Side-chain swaps in a minibinder against a Vibrio DUF3859 protein

The surface covered by the binder consists of two short strand segments, the long loop that follows the second, and the edge of a later loop. It belongs to a DUF3859 domain-containing protein from Vibrio, of which the sequence here may be a single domain. Nothing has been tested in an assay: all structures and all effects on binding are a model's predictions.

Target sequence: MIHNKMSVIGLLSILTLLGGCTSTLETQSTQAQQTKTNAAATVLINQFGQATPIVNNNQVVGYSFQDDSDTVTAKIGQFFGFRYKATQTIKLSAGSTQATVESSLPVVIEVTHPAINGSTSSSWNDTLYFGRQNYVMWQFESNQELVAGKWTVAVKLNNQTIAEKEFSVDVSENSKG

Starting binder sequence: NEFDARGMEEFLFYRSERLQEYLDNDDADEISSLLDAAERRFGERGRDILRDVIDQLRRQRAQ

Co-folded model of the target and the binder:
């Protein structure tokens, strides 16, 4: 668990509607047991940058991006990240004439950043939903996280990066870096 | 004669993205053509399998 409350956002970044695609469909499935799910998804990042949560009924239902910009000003409370859409490869189950369309897959979000208390990466479990917009967000929650430099946000499926975006994070004097 | 499950698996695999594109664009003619192609190659069972996949994708998109 990273030291950011919004790290459990895996729950909160779920949400919401359809997305784009990226071209990494062919995973290896393992041979033996679950061969038909290659776990591949075509993922497209279709919006990125600094964002503000959209709240309905006291729940975050999405994020509104200011501009598509990979420059982020670090300050307590600020969100940044990206929105993506995933398209699924449809397969029959091994040895079967039935196909199952998955509604979601488990992923790991990995954020690589300059050292925060000696660590250069943070990760958490999340869910990729097919046919909907998916959000991956970092919220700066403490002064120790206000570190200028290169931050990379990645979505990993079965230990393979299927989407990633690099951001240039700046710290102003008012943010305390 | 046995159902060509491996052929049907390949059929679905290579057409997955295109099928989803047709659904997103509400392209009923292309969807109908794909169902016809599945039936020509794999019989009525192939059409039924593809129809079930289409139904599942529609439910996914309706959420």
């Amino acid at each position: 668990m990273i030291h950011n409350k919004m790290s459990v956002i895996g729950l909160l970044s779920i949400l919401t509607l359809l997305g784009g695609c990226t071209s990494t469909l062919e995973t290896q499935s393992t041979q033996a047991q679950q061969t038909k799910t290659n776990a591949a998804a075509t993922v497209l990042i279709n919006q990125f940058g600094q964002a503000t949560p959209i709240v309905n009924n006291n729940q975050v239902v999405g994020y509104s991006f200011q501009d598509d910009s990979d420059t982020v000003t670090a300050k307590i409370g600020q969100f940044f990240g990206f929105r993506y859409k995933a398209t699924q490869t449809i397969k029959l189950s091994a040895g079967s004439t039935q196909a199952t369309v998955e509604s979601s897959l488990p992923v790991v979000i990995e954020v690589t950043h300059p050292a925060i208390n000696g660590s250069t990466s943070s990760s958490w479990n999340d869910t990729l939903y097919f046919g909907r917009q998916n959000y991956v967000m970092w919220q700066f929650e403490s002064n120790q996280e206000l570190v200028a430099g290169k931050w990379t946000v990645a979505v990993k499926l079965n230990n393979q990066t299927i989407a990633e975006k690099e951001f240039s994070v700046d710290v102003s004097e008012n943010s305390k870096g | 004669n046995e159902f060509d499950a491996r052929g049907m698996e390949e059929f679905l695999f290579y057409r997955s993205e295109r099928l989803q594109e047709y659904l997103d664009n509400d392209d009923a003619d292309e969807i109908s053509s794909l169902l016809d192609a599945a039936e020509r190659r794999f019989g009525e069972r192939g059409r039924d399998i593809l129809r079930d996949v289409i139904d599942q994708l529609r439910r996914q998109r309706a959420q």

The binder is a helical miniprotein of 63 residues, initially with no reliably modelled placement on the target. Each round alters the best design so far and is compared with it. Swaps are always in the binder, and residues numbered above 63 are always the target's.

1. Ala5Ile, in helix 1, is expected to enhance affinity. The binder now has a defined pose, with Ile5 resting against target Thr97 in the long loop. The larger, branched hydrocarbon plausibly offers a foothold that alanine's methyl group cannot. The swap is kept.

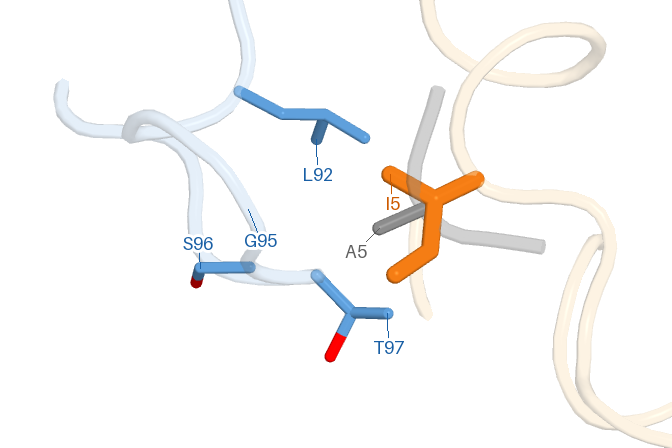
Ala5Ile beside target Leu92, Gly95, Ser96 and Thr97, with the old side chain gray, the new one orange and target residues blue. In every panel, a dashed line is a polar contact in that particular model; some don't hold up in repeat predictions, and the text doesn't count them.

2. With Ile5Pro, the design is predicted to bind worse. The contact with target Thr97 gives way to glancing ones with Leu92 and Ser96, and binder Gln60 loses its packing against Val101. Proline reaches less far and constrains the backbone, either of which could weaken the foothold. Ile5 stays.

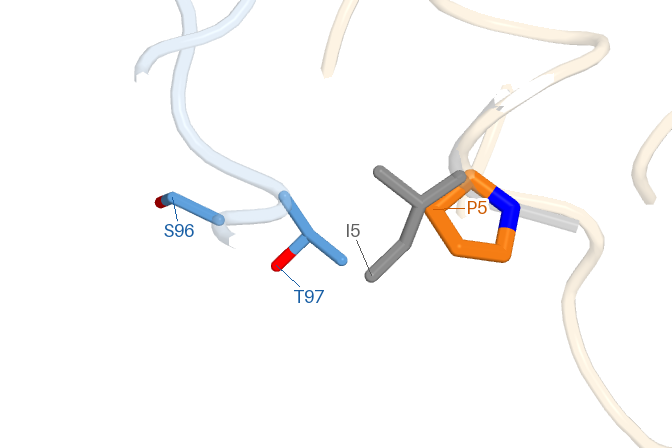
Ile5Pro near target Ser96 and Thr97, with the old binder laid onto the new pose.

3. Glu17Phe, in helix 1, comes out ahead in the prediction. Glutamate lay against target Thr87 alone, whereas the ring spreads across both strands, meeting target Thr42, Leu44, Lys85, Ala86 and Thr87. Their nonpolar portions probably suit a broad hydrophobic face better than a carboxylate. The pose shifts: binder Leu12, Phe13 and Ser16 give up contacts, while Ile5 gains Leu92, and Glu9 gains Lys91 and a hydrogen bond to the Leu92 backbone. Phe17 is carried forward.

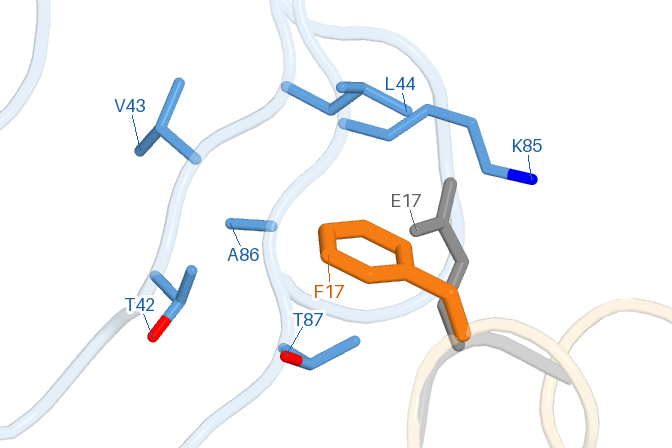
Glu17Phe with target Thr42, Val43, Leu44 and Lys85 to Thr87, the old binder overlaid on the new pose.

4. Arg61Leu, in helix 3, is computed to be unfavorable. Arginine only grazes target Gly131, and leucine only grazes Arg132, so local contacts explain little. The binder does move, however. Helix 3 gains contacts along the loop, but Ile5 leaves Leu92 and Phe17 leaves target Leu44 and Ala86, which may be the real cost. Arg61 is retained.

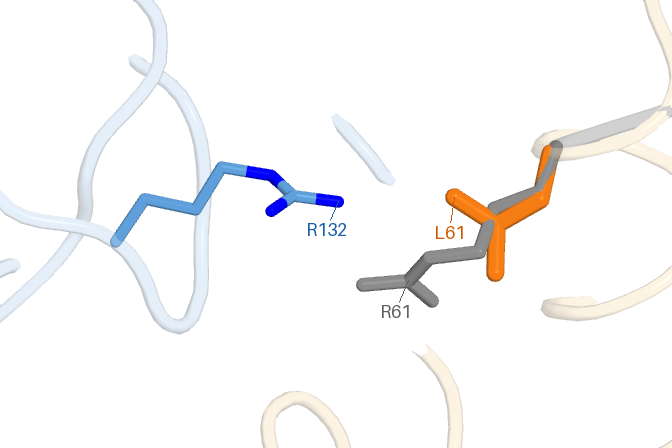
Arg61Leu beside target Arg132, with the old binder laid onto the new pose.

5. Arg45Trp and Gln60Asn are made together in helix 3, and the predicted effect is positive. Where arginine merely brushed target Ser96, tryptophan lies against Leu92 and hydrogen bonds to the Ser96 backbone, a natural pairing for a large ring bearing an NH group. The shorter Asn60 drops the bond to the Val101 backbone but keeps the Glu102 backbone bond and the Ser103 contact. In the adjusted pose, binder Gln20 and Asp52 gain bonds to the backbone of Gly131 and Ala99, respectively. Both swaps are kept, though neither can be credited separately.

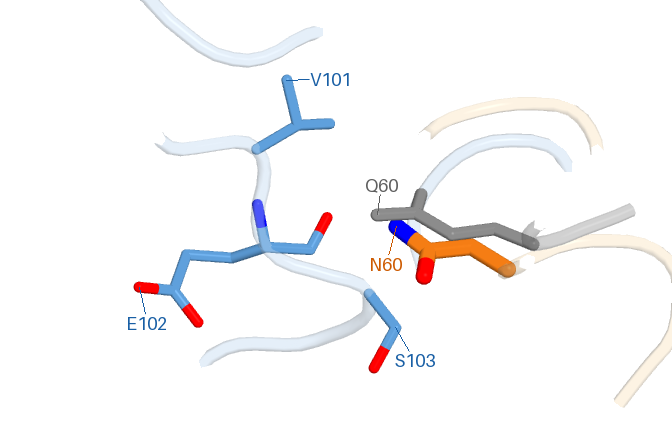
Gln60Asn alongside target Val101, Glu102 and Ser103.

6. Phe17Ala is expected to reduce affinity greatly. The ring covered target Thr42 to Leu44 and Lys85 to Thr87, but alanine makes no lasting contact. As the binder shifts, Glu9 loses Lys91 and Leu92, and the contacts that Leu12, Phe13 and Ser16 gave up in round 3 return. This suggests that the ring both buries surface and sets the position of helix 1. Phe17 stays.

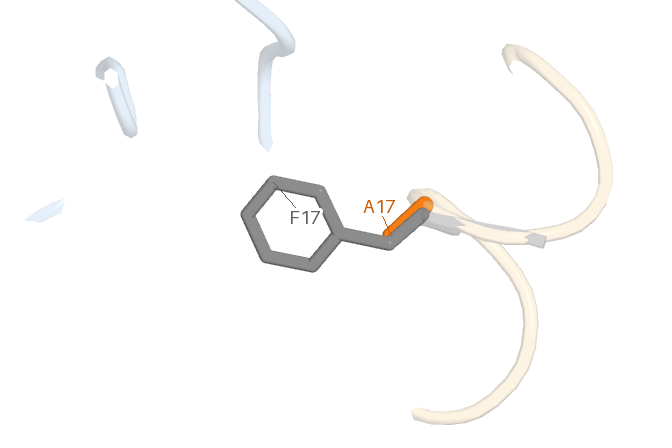
Phe17Ala, with the old binder overlaid on the new pose and no target residue near enough to draw.

7. The design carrying Asp24Pro, in helix 1, falls far behind in the prediction. Aspartate forms a salt bridge with target Lys85, while proline holds no steady contact. The pose changes, separating binder Phe17 from target Thr42 and breaking the bond from Ser16 to Thr87. Proline removes the charge and also the backbone NH that a helix uses, so both losses may contribute. The swap is discarded.

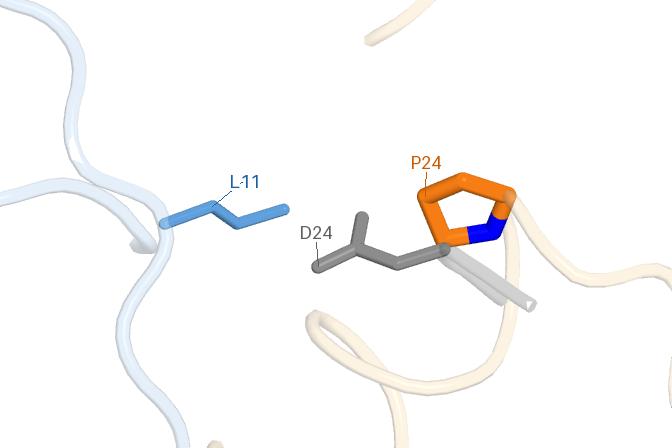
Asp24Pro near target Leu11, with the old binder laid onto the new pose.

8. Phe17Gln combined with Asn60Ser is computed to be strongly unfavorable. The model can no longer place the binder with confidence, so there are no new contacts to set against those of Phe17 on the strands and Asn60 at target Glu102 and Ser103. Losing the ring is a likely cause given round 6, but the shorter serine may share the blame. Neither swap is kept.

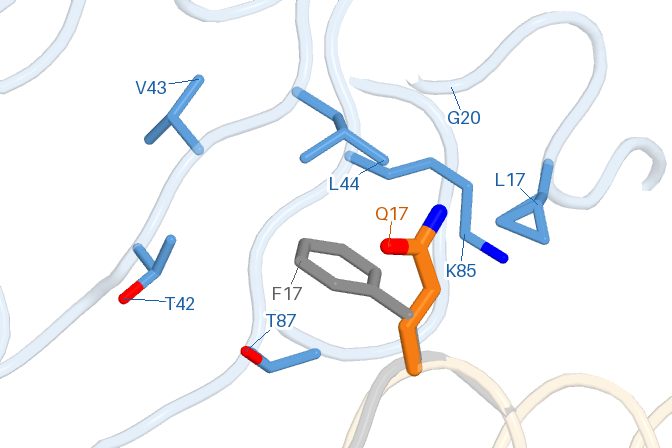
Phe17Gln with the variant laid onto the earlier pose, among target residues including Thr42, Leu44, Lys85 and Thr87.

9. Glu9Ser, in helix 1, leaves predicted binding about the same. Serine gives up the contact with target Lys91, yet still touches Leu92 and bonds to its backbone. A small shift brings Ile5 to Thr97 and Leu12 to Leu92, while Ser16 leaves Thr87. The long acidic side chain thus appears dispensable, but with no gain Glu9 remains.

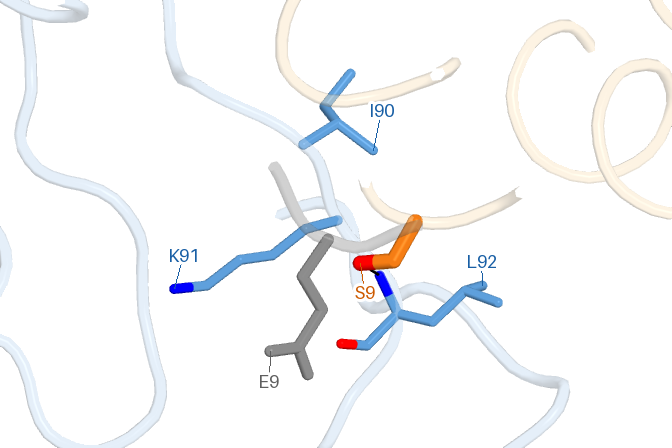
Glu9Ser next to target Ile90, Lys91 and Leu92.

10. For Asp24Asn, the predicted effect is negative. The salt bridge with target Lys85 disappears, leaving a faint contact with Gly131, and binder Phe13 loses target Lys36. Because asparagine is nearly the same size as aspartate but neutral, this round points to the charge itself more clearly than proline does. Asp24 stays.

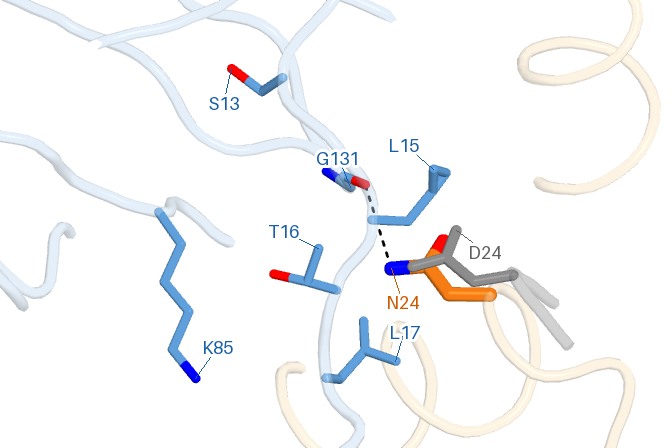
Asp24Asn with target Lys85 and Gly131, and the target's Ser13 and Leu15 to Leu17.

11. A variant with Phe17Tyr and Arg61Tyr is predicted to bind much worse. Of the broad patch under Phe17, tyrosine retains only target Lys85, and binder Ser16 loses Thr87. Tyr61 skims Phe130 to Arg132, hardly more engaged than arginine was. The extra hydroxyl at position 17 may fit poorly on the strands, although the paired swap prevents a firm assignment. Both are dropped.

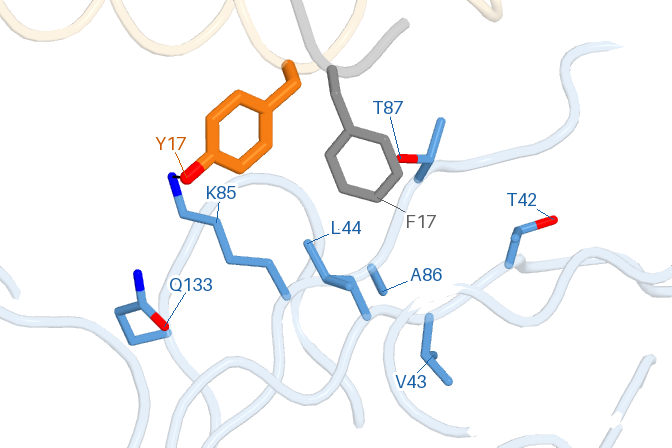
Phe17Tyr with target Thr42 to Leu44, Lys85 to Thr87 and Gln133.

12. Gln56Leu, in helix 3, is expected to reduce affinity sharply. Glutamine hydrogen bonds to the backbone of target Ala99 and Val101 while lying against Val101, and leucine preserves only the packing. Binder Asp52 also loses its bond to Ala99, and Val53 its contact with Val101. This stretch of exposed backbone seems to need a polar partner, which a hydrocarbon cannot be. Gln56 is retained.

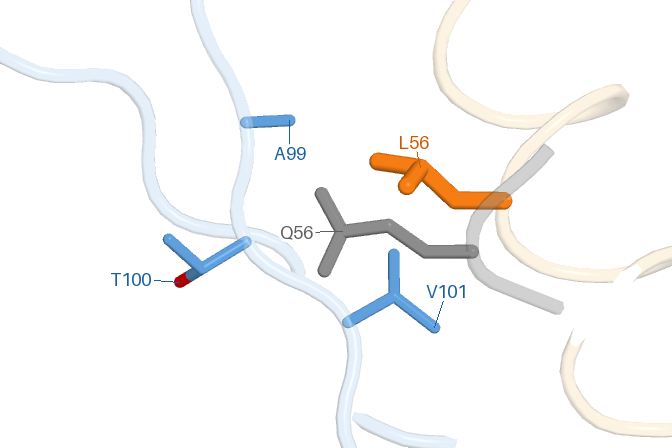
Gln56Leu facing target Ala99, Thr100 and Val101.

13. Met8Phe, in helix 1, comes out far behind in the prediction. Both side chains touch target Leu92, but the pose moves. Trp45 gains Thr97, while Phe17 loses Ala86, Gln20 loses its bond to Gly131, and Phe13 loses target Lys36. A rigid ring may displace the helix where flexible methionine can adapt. Met8 stays.

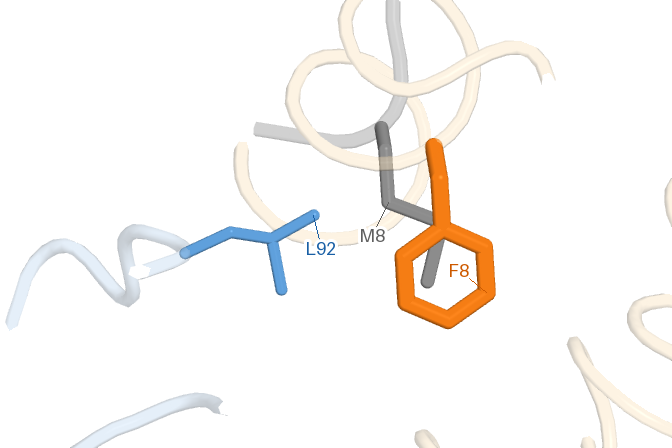
Met8Phe beside target Leu92.

14. Ile5Tyr together with Asn60Asp has a large negative predicted effect. Tyrosine extends the contact from target Leu92 to Ser93 and Ala94 and bonds to the Gly95 backbone. Asp60 still touches Ser103 but loses the Glu102 backbone bond, perhaps because it lacks asparagine's NH donor. The binder shifts, taking Phe17 off target Thr42 and Gln20 off Ala86 and Thr87. Either swap could be responsible, and both are discarded despite tyrosine's wider footprint.

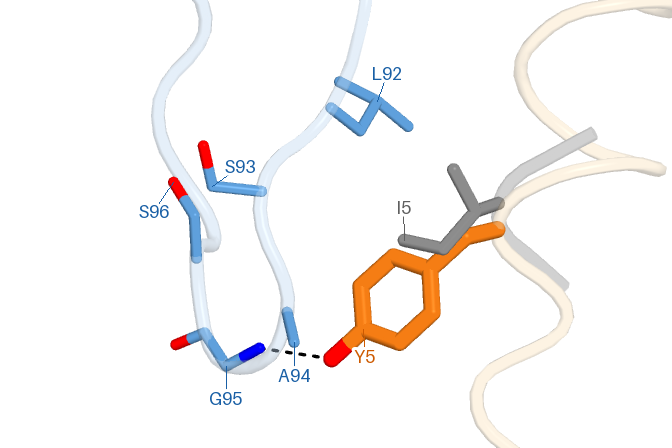
Ile5Tyr along the target loop from Leu92 to Ser96.

15. Asp48Ser, in helix 3, is computed to be roughly neutral. Aspartate rests against target Thr97, and serine only just reaches it. Neither that contact nor the charge seems to contribute much, and the best design so far keeps Asp48.

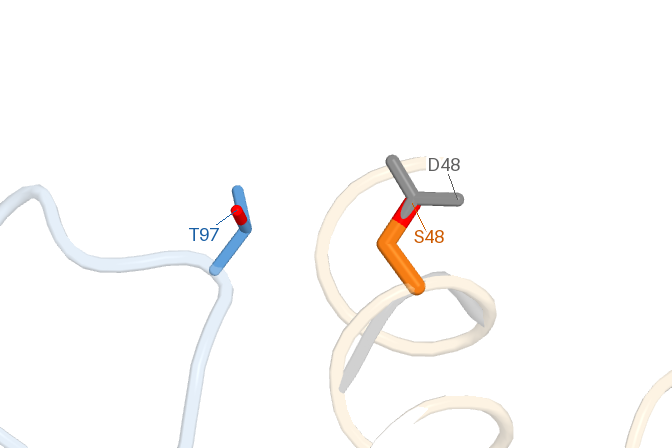
Asp48Ser near target Thr97, with the old binder overlaid on the new pose.

16. Ser16Tyr, paired with Arg61Leu, is predicted to bind worse. Serine hydrogen bonds to target Thr87, whereas tyrosine bonds to Gln88 and lies across Thr87, Gln88 and Ile90. Position 61 remains marginal beside Gly131. Binder Leu12 and Gln20 gain packing, but Phe17 loses target Thr42 and Gln20 its bond to Ala86. Since Arg61Leu alone is unfavorable in round 4, tyrosine's own effect is unresolved. Neither is kept.

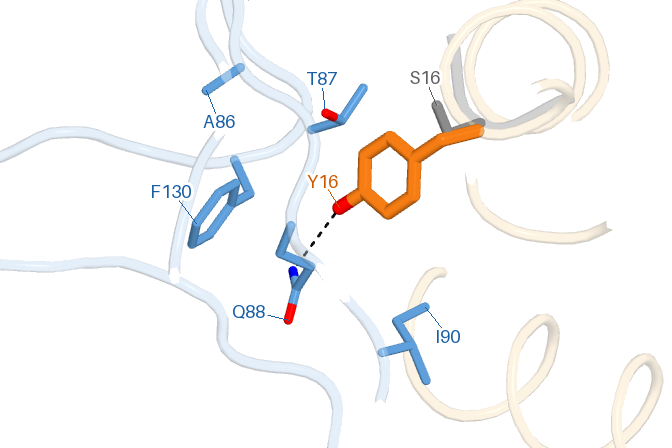
Ser16Tyr with target Ala86 to Gln88, Ile90 and Phe130.

17. Gln20Asp in helix 1 and Ile49Val in helix 3 are together expected to enhance affinity. Position 20 trades its Thr87 contact and its bonds to the backbone of target Ala86 and Gly131 for a salt bridge with Lys85, one helical turn from Asp24. Val49 touches Leu92 and Thr97 just as isoleucine did. The added charge pairing is the more visible explanation, but it is not tested alone. Both swaps are carried forward.

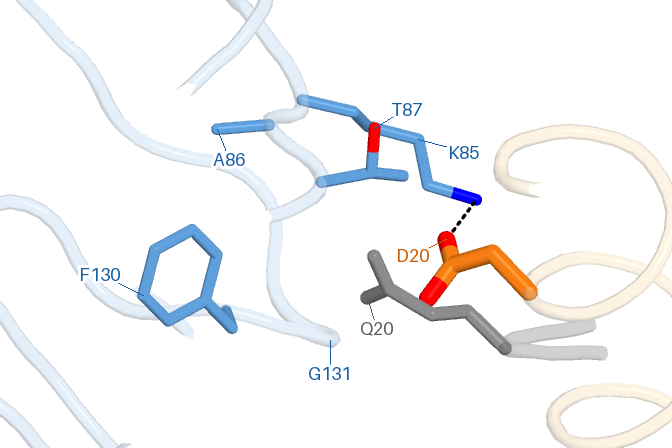
Gln20Asp with target Lys85 to Thr87, Phe130 and Gly131.

18. Phe13Tyr with Ser16Asp, both in helix 1, is computed to be highly unfavorable. Phe13 scarcely reaches target Thr42, while tyrosine settles against it and Thr87. Asp16 stays next to Thr87 but lacks serine's hydrogen bond, and Phe17 loses target Val43. A charge without a partner, or crowding beside Phe17, could account for the result; the two swaps cannot be separated. Both are dropped.

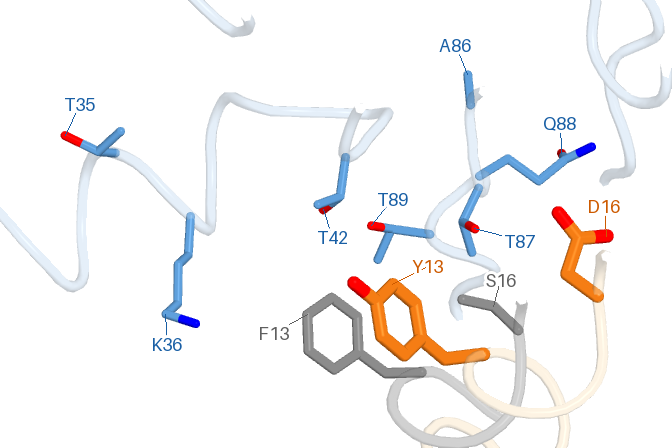
Phe13Tyr and Ser16Asp with target residues including Lys36, Thr42 and Thr87 to Thr89.

19. Phe13Val comes out behind in the prediction. Valine makes a contact with target Thr89 in place of the ring's faint one with target Thr42, so the contacts do not explain the loss. Valine's weaker preference for helices is one possibility. Phe13 stays.

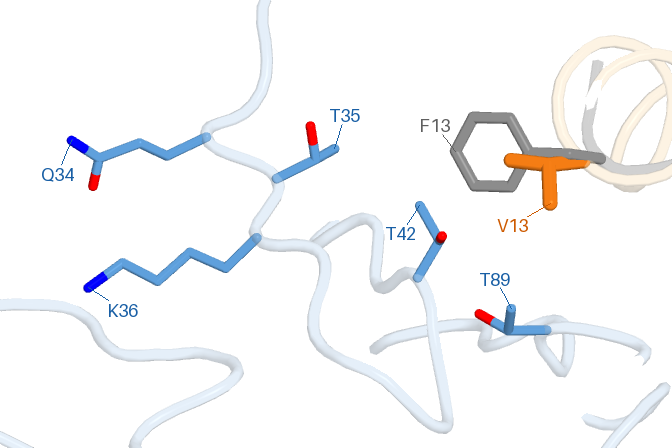
Phe13Val with target Gln34 to Lys36, Thr42 and Thr89.

The best design overall is that of round 17, carrying Ala5Ile, Glu17Phe, Gln20Asp, Arg45Trp, Ile49Val and Gln60Asn. It is predicted to bind far better than the starting design, and its interface is modelled with confidence.

Final binder sequence: NEFDIRGMEEFLFYRSFRLDEYLDNDDADEISSLLDAAERRFGEWGRDVLRDVIDQLRRNRAQ

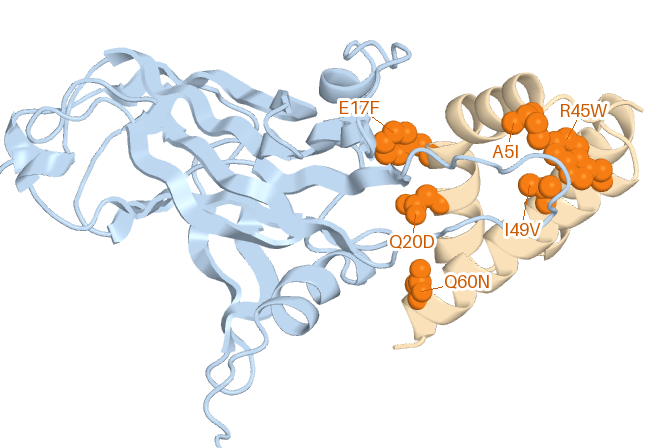
The final complex, with the target pale blue, the binder pale orange and side chains that differ from the start as orange spheres.

On the target's strands, the predictions favor phenylalanine at binder position 17, spanning target Thr42 to Leu44 and Lys85 to Thr87. Beside it they favor negative charge facing Lys85, shown directly for Asp24 and suggested for Asp20. The best design also keeps a small hydrogen-bonding serine at position 16 against Thr87.

In the loop, the favored arrangement surrounds target Leu92 with the hydrophobic binder residues Ile5, Met8, Trp45 and Val49. Farther along, the backbone from Ala99 to Glu102 is met by polar groups, above all the amide of Gln56, supported by Asp52 and Asn60. Binder positions 9 and 48 tolerate serine.

The predictions argue against losing the Phe17 ring, neutralizing Asp24, making position 56 nonpolar, placing proline at 5 or 24, or putting phenylalanine at 8. Phe13 and Arg61 are also better left in place, despite their slight contacts. Added bulk calls for caution, since several variants that gain contacts locally also loosen Phe17's hold on the strands and are predicted to bind worse.